Shaping a minibinder against a DUF2513 domain-containing protein

The site on this DUF2513 domain-containing protein from Planococcaceae posed a problem of mixed chemistry. Nonpolar side chains lay among amides and positive charges, on helices bordered by a C-terminal loop. Covering nonpolar surface is generally favorable, but polar groups stripped of their water need new partners, and a binder had to meet both demands.

The target sequence was: MENFDFHNTKQPVLSSQFLSASHRSLFFQRLNDLTSYQQISPEYQAVLFILTSDDELYEKMGPYFSSDGFRSSDLFNETDFSGGYATIARAAADLFGQDYDTSLSGLVSSLDHDLFHTFLQALIIRKYGVNG

The starting minibinder, 69 residues long, was: PLTDEEKDIFAKAAIAVIREGGEASAEQLEKAIALADKVLENSEGISEEKLRNVRRYRRLMRRRLRELQ

Folding the sequences together gives this model.
Amino acid sequence: MENFDFHNTKQPVLSSQFLSASHRSLFFQRLNDLTSYQQISPEYQAVLFILTSDDELYEKMGPYFSSDGFRSSDLFNETDFSGGYATIARAAADLFGQDYDTSLSGLVSSLDHDLFHTFLQALIIRKYGVNG
Amino acid sequence: PLTDEEKDIFAKAAIAVIREGGEASAEQLEKAIALADKVLENSEGISEEKLRNVRRYRRLMRRRLRELQ
Repeated sequence: MENFDFHNTKQPVLSSQFLSASHRSLFFQRLNDLTSYQQISPEYQAVLFILTSDDELYEKMGPYFSSDGFRSSDLFNETDFSGGYATIARAAADLFGQDYDTSLSGLVSSLDHDLFHTFLQALIIRKYGVNG
Repeated sequence: PLTDEEKDIFAKAAIAVIREGGEASAEQLEKAIALADKVLENSEGISEEKLRNVRRYRRLMRRRLRELQ
């Protein structure tokens, strides 16, 4: 009879990863535009991570996100998103606490591989903060 | 609760430990850790989410401080 040890001494380390060196660079560049307190706030970090991850997201979401917060109502009223981009932009607003009720089944069905991976990283950031 | 100045001191140290190449002196880290301890010891009315975030930054600051010594 084999002994087993329920004391799993290793917890998985949940840490986010930037998608590329250029994503990391743009993220920290734009982080400097926020106040010091906002720079360490997981909700600001998660939205910024999403919007700097993709050229279309950057161009469309960027004008609506600043040290004044996330103007998501204006974003969705003034901007057309294609396919899964609308879903991940709405999910970013939800991570910021703006109550769009993005469904889990919607995230799985609407996001392609790359956007889903980006969302998962942003979710880790929202819970634990950007990887230090 | 922390004053605005104390919040700024904490935030600057926290930023330094999450940025690639970020720098903070041992004195800056020690002061920020003490501010984190103050928040964690007087945590009434602070959400669990915010306390978790403070604990995470304190852990990162302690690690950086050990690397300097």

All structures and binding effects described here were inferred by computation, and none was observed experimentally. Each variant carried one mutation and was compared with the parent sequence, meaning the best design up to that point.

Isoleucine in place of Tyr57 appeared to leave predicted affinity far lower. From the binder's third helix, the tyrosine had rested against target Ile40 and formed hydrogen bonds to that residue's backbone and to target Gln45. The variant could not be placed reliably on the target, so its contacts were unknown, but isoleucine has neither the ring nor the hydroxyl to reproduce that arrangement. Tyr57 stayed.

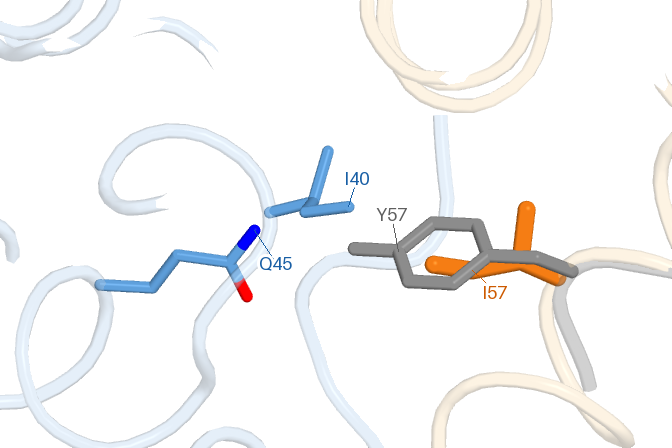
Isoleucine in place of binder Tyr57, with the old side chain in gray, the new one in orange, and target Ile40 and Gln45 in blue. In every panel, a dashed line is a polar contact in that particular model; a bond that most other predictions lack is treated as absent in the text.

With proline in place of Glu20, affinity was predicted to increase. The glutamate, in a binder loop, had only grazed target Arg24, whereas proline settled against target Arg24, Phe28 and Gly132. Its compact nonpolar ring probably suited this patch, and its restricted backbone may have steadied the loop. This variant became the parent sequence.

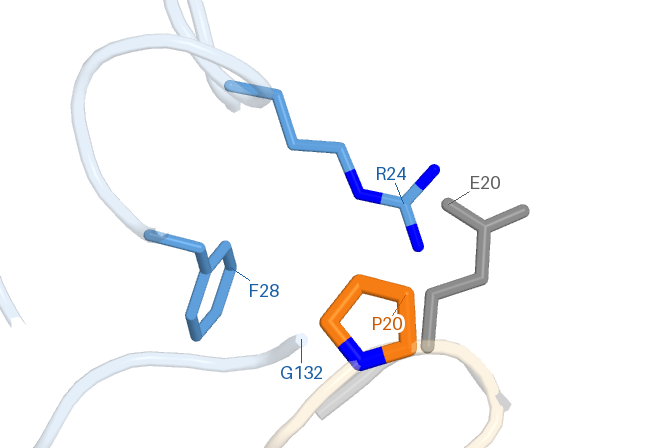
Proline in place of binder Glu20, with target Arg24, Phe28 and Gly132.

Modelled binding with alanine in place of Ile15 was stronger. On the binder's first helix, isoleucine had touched target Ser36, Gln39 and Ile40, of which alanine kept only Gln39. Binder Ala11 gained contact with target Tyr37, although the binder lost hydrogen bonds to target Ser36 and Gly132, and its Arg19 left target Phe28. Those losses make the gain hard to explain, but a smaller side chain may have let the helix sit more comfortably. Ala15 joined Pro20 in the parent sequence.

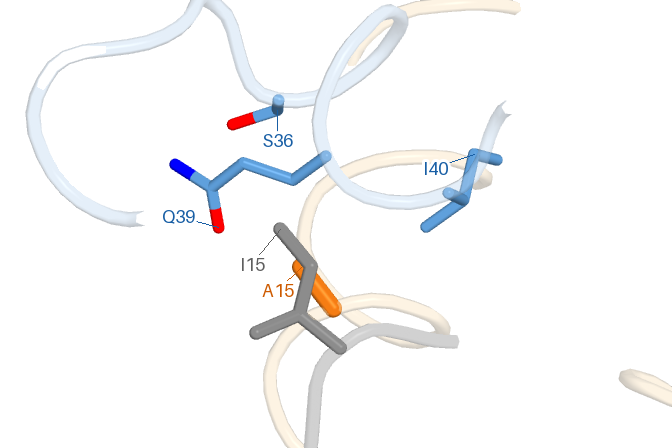
Alanine in place of binder Ile15, with target Ser36, Gln39 and Ile40.

The variant with phenylalanine in place of Tyr57 showed poorer predicted binding. The ring still lay against target Ile40, but the hydrogen bonds to the Ile40 backbone and Gln45 disappeared, and binder Asn53 lost contact with target Pro42. Phenylalanine is tyrosine without its hydroxyl, which suggested that polarity on the ring was useful here. The mutation was dropped.

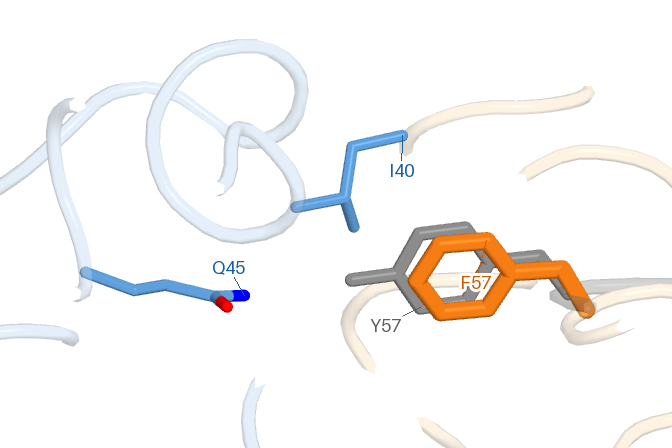
Phenylalanine in place of binder Tyr57, with target Ile40 and Gln45.

Proline in place of Ser43 seemed to leave computed affinity about where it was. Neither residue in this binder loop made lasting contact with the target, although in the variant binder Glu49 came near the like charge of target Glu43. Any stiffening of the loop brought no evident benefit, and serine was retained.

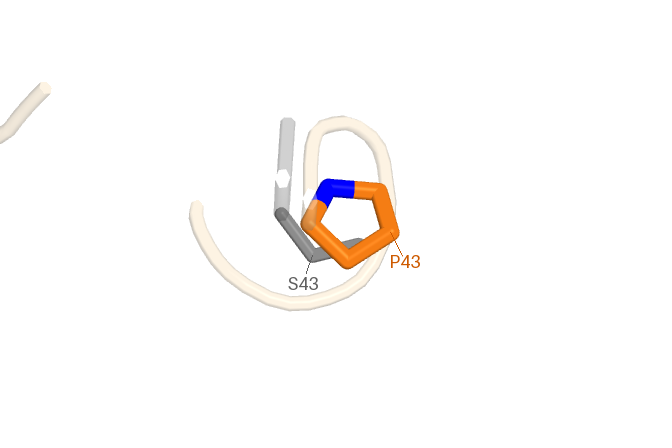
Proline in place of binder Ser43, with no target residue near enough to draw.

With aspartate in place of Glu49, affinity was expected to stay roughly level. The glutamate, on the binder's third helix, had formed a salt bridge with target Arg126, which the shorter aspartate scarcely reached. The bridge itself therefore seemed to contribute little, as is common where water competes for charged groups. The parent sequence kept Glu49.

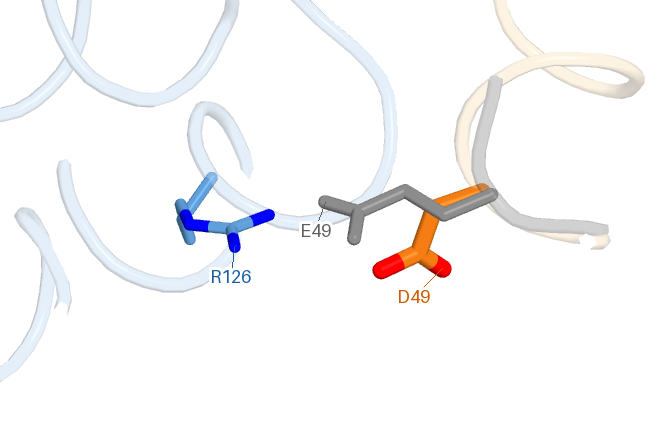
Aspartate in place of binder Glu49, with target Arg126.

Predicted binding with isoleucine in place of Tyr57, now tried alongside Pro20 and Ala15, was again much weaker. This time the model showed isoleucine touching target Ile40, without the tyrosine's hydrogen bonds. New contacts from binder Ala15 to target Ser36 and from binder Ile18 to target Ile40 did not compensate. Nonpolar contact alone was apparently insufficient, and tyrosine remained.

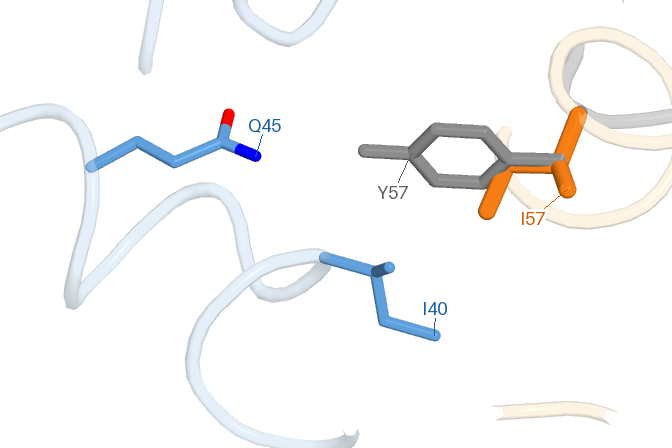
Isoleucine in place of binder Tyr57, beside target Ile40 and Gln45.

The variant with serine in place of Ile18 showed far poorer computed binding. From the binder's first helix, isoleucine had brushed target Phe28, Leu31, Gln39, Gln45, Val130 and Gly132. Serine made a backbone hydrogen bond to target Asn131, but binder Pro20 lost target Arg24, and binder Tyr57 lost its bond to the target Ile40 backbone. Light as its contacts were, isoleucine may have filled a hollow and supported its neighbors. It was kept.

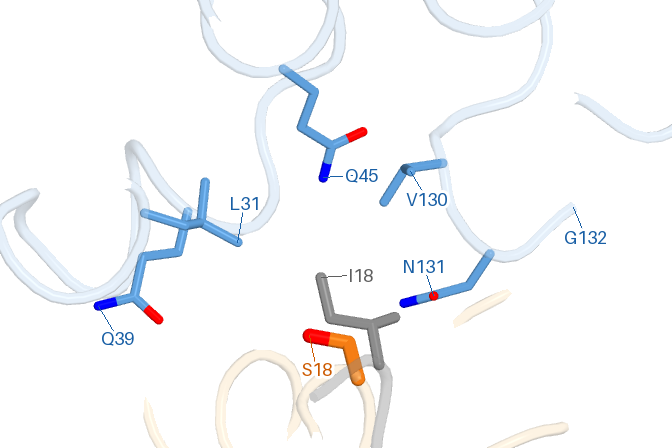
Serine in place of binder Ile18, with target Leu31, Gln39, Gln45, Val130, Asn131 and Gly132.

Histidine in place of Tyr57 appeared to leave predicted affinity essentially unchanged. It lay against target Ile40 without the tyrosine's hydrogen bonds, just as phenylalanine had, so the contacts did not explain why it fared better. One reading is that this position favored a flat ring with some polarity, even without those particular bonds. Histidine was not carried forward.

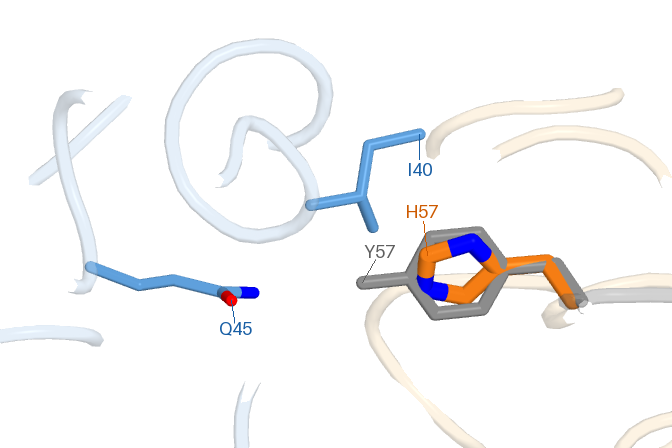
Histidine in place of binder Tyr57, with target Ile40 and Gln45.

With glutamate in place of Arg56, affinity was predicted to fall sharply. Reaching from the binder's third helix, arginine had hydrogen-bonded to the backbone of target Tyr128 and Val130 and lain against Gly129. Glutamate merely skimmed Tyr128. It is shorter and cannot donate hydrogen bonds to backbone carbonyls, which probably cost the binder its hold on this stretch. Arg56 stayed.

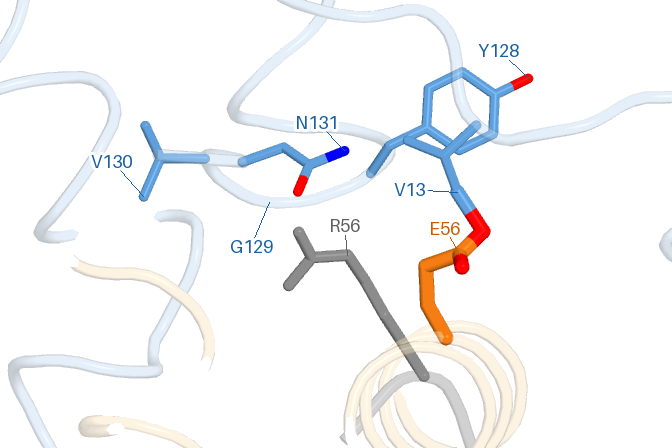
Glutamate in place of binder Arg56, with target Tyr128, Gly129, Val130 and Asn131.

Modelled binding with glutamine in place of Pro20 was weaker. The binder loop traded proline's packing against target Arg24 and Phe28 for a faint touch on Gly132, and a regained backbone hydrogen bond from binder Ile18 to that glycine did not make up for it. Glutamine, like the original glutamate, trailed proline, suggesting that the ring offered more than the removal of a charge. Proline was retained.

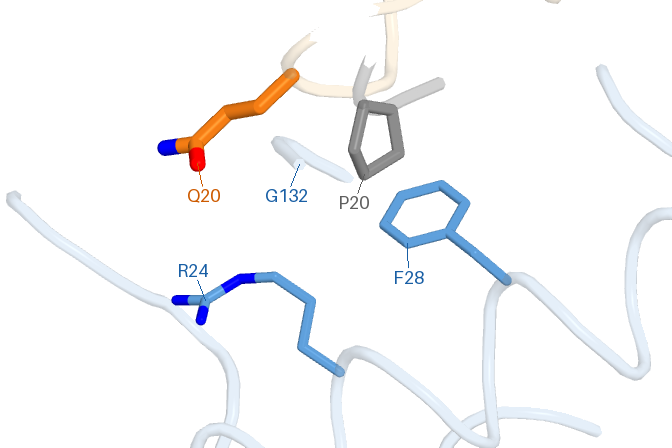
Glutamine in place of binder Pro20, with target Arg24, Phe28 and Gly132.

The variant with alanine in place of Ile9 showed about the same predicted binding. This position on the binder's first helix had no persistent contact with the target before or after, so its bulk seemed dispensable. The parent sequence was left as it was.

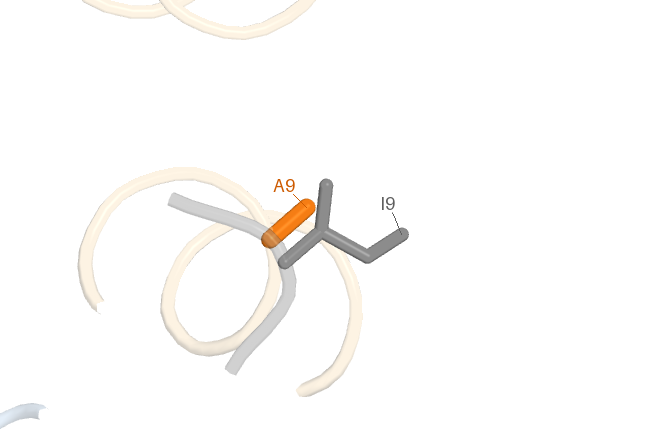
Alanine in place of binder Ile9, with no target residue near enough to draw.

Arginine in place of Asn53 seemed to leave computed affinity lower. Both residues, on the binder's third helix, touched target Pro42. Arginine added a salt bridge to target Glu43 but also approached the positive charge of target Arg126. Repulsion, or the cost of ordering a long side chain, may have outweighed the new pairing, and the mutation was discarded.

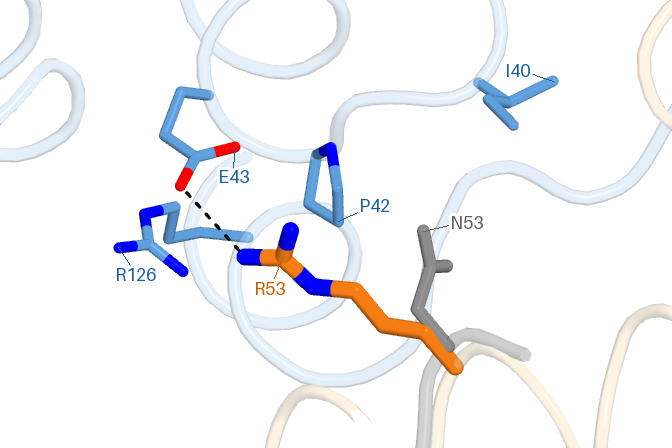
Arginine in place of binder Asn53, with target Ile40, Pro42, Glu43 and Arg126.

With phenylalanine in place of Met61, affinity was expected to decrease greatly. Neither side chain, on the binder's third helix, engaged the target steadily, so direct contacts offered no explanation. Elsewhere, binder Ala15 lost target Gln39, while binder Ile18 and Arg19 gained target Val130 and Phe28, respectively. The rigid ring may have disturbed the packing of the binder's own helices. Methionine stayed.

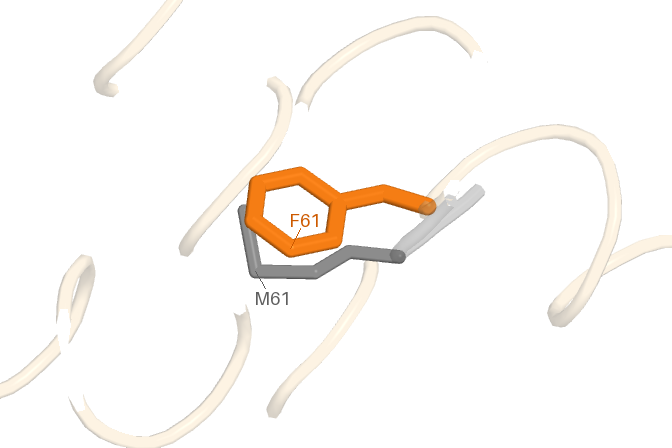
Phenylalanine in place of binder Met61, with no target residue near enough to draw.

Predicted binding with aspartate in place of Lys50 was far weaker. The lysine, on the binder's third helix, had had no stable partner on the target. Aspartate hydrogen-bonded to target Thr35 and touched Tyr37, but the whole binder had docked differently. Reversing the charge may have disfavored the original arrangement, for reasons the contacts did not reveal. Lysine was kept.

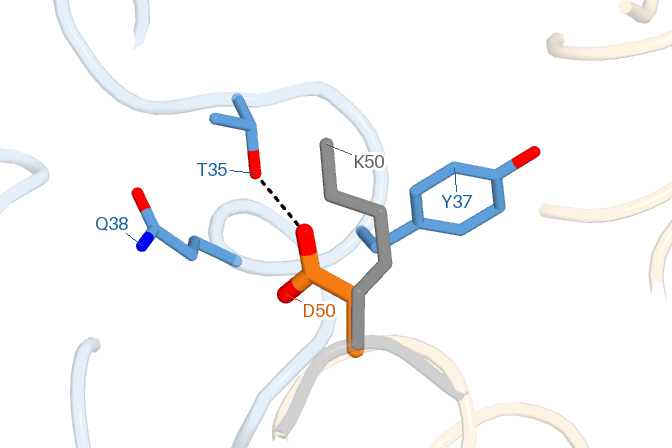
Aspartate in place of binder Lys50, with the old binder overlaid on the new pose beside target Thr35, Tyr37 and Gln38.

The variant with valine in place of Ala14 showed much poorer modelled binding. Both residues met target Ile40 from the binder's first helix, but with valine, binder Ala11 lost target Tyr37, binder Ala15 lost target Gln39, and binder Tyr57 lost its hydrogen bond to target Gln45. The branched side chain probably wedged the surfaces apart, and it was not adopted.

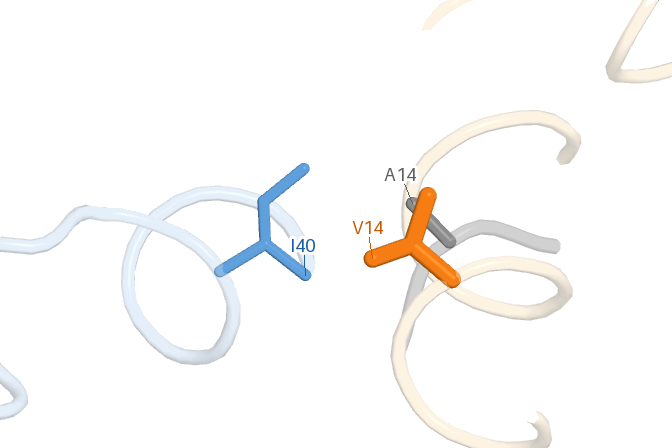
Valine in place of binder Ala14, with target Ile40.

Histidine in place of Ile18 appeared to leave predicted affinity much lower. It pressed against target Phe28 and Ile40, where isoleucine had made only light contacts around the site. However, binder Pro20 came away from target Arg24 and Phe28, and binder Tyr57 lost its bond to the target backbone. Serine had caused similar losses, suggesting a need for a nonpolar side chain of about isoleucine's shape. Ile18 remained.

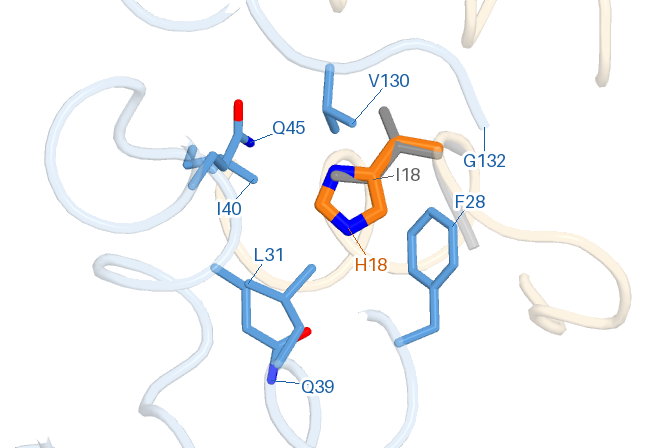
Histidine in place of binder Ile18, with target Phe28, Leu31, Gln39, Ile40, Gln45, Val130 and Gly132.

With glycine in place of Ala14, affinity was predicted to stay about level. Contact with target Ile40 became slight, and binder Arg19 gained contact with target Phe28. Taken with the valine result, this implied that the position tolerated less bulk far more readily than more. Alanine was retained.

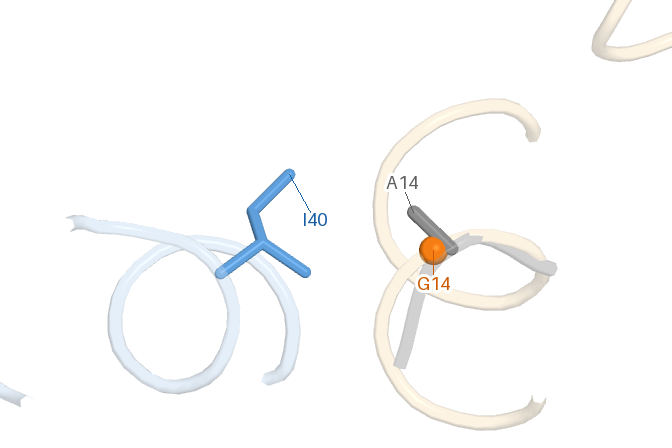
Glycine in place of binder Ala14, with target Ile40.

Computed binding with tryptophan in place of Glu49 was far weaker. The salt bridge to target Arg126 vanished, and tryptophan found no steady partner. Since aspartate had loosened that bridge without evident cost, the likelier cause was the loss of negative charge or the arrival of a bulky ring. The mutation was rejected.

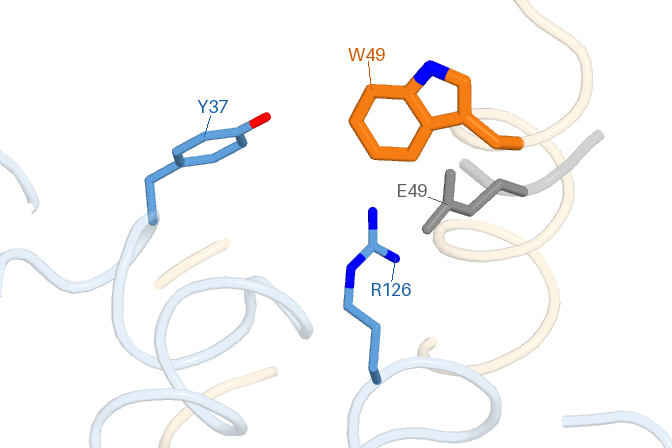
Tryptophan in place of binder Glu49, with target Tyr37 and Arg126.

The best design overall carried proline in place of Glu20 and alanine in place of Ile15. It was predicted to bind far better than the starting design, and its interface was modelled with confidence.

Its sequence was: PLTDEEKDIFAKAAAAVIRPGGEASAEQLEKAIALADKVLENSEGISEEKLRNVRRYRRLMRRRLRELQ

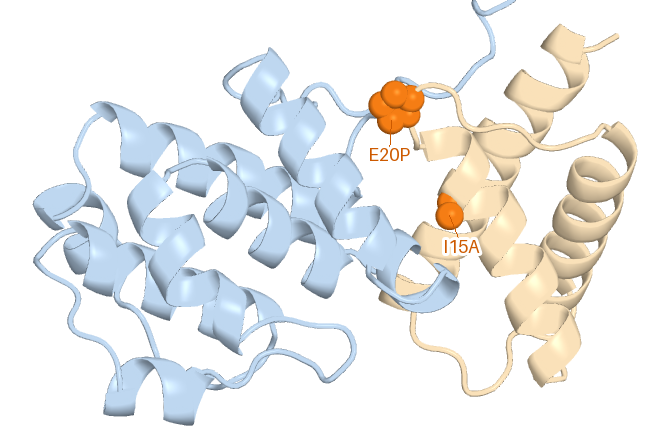
The whole final complex, with the target in pale blue, the binder in pale orange, and the changed side chains, Ala15 and Pro20, as orange spheres.

The predictions favored a binder that surrounded target Ile40 with Phe10, Ala14 and Tyr57. Binder position 57 did best with a polar aromatic ring, either tyrosine or histidine, while Arg56 supplied a long hydrogen-bond donor to the backbone of target Tyr128 and Val130. Along the binder's first helix, the models preferred small residues at positions 14 and 15, beside Ala11 against target Ser36 and Tyr37, and nonpolar isoleucine at 18. Proline at binder position 20 covered target Arg24 and Phe28, neutral Asn53 met target Pro42, and either acidic residue served at 49, near target Arg126.

The predictions argued against added bulk at binder position 14, polar replacements at 18, long polar side chains at 20, tryptophan at 49, arginine at 53, negative charge at 50 or 56, and purely nonpolar residues at 57. They also favored leaving binder Lys50 and Met61 alone, since residues with no steady contact could still weigh heavily on predicted binding.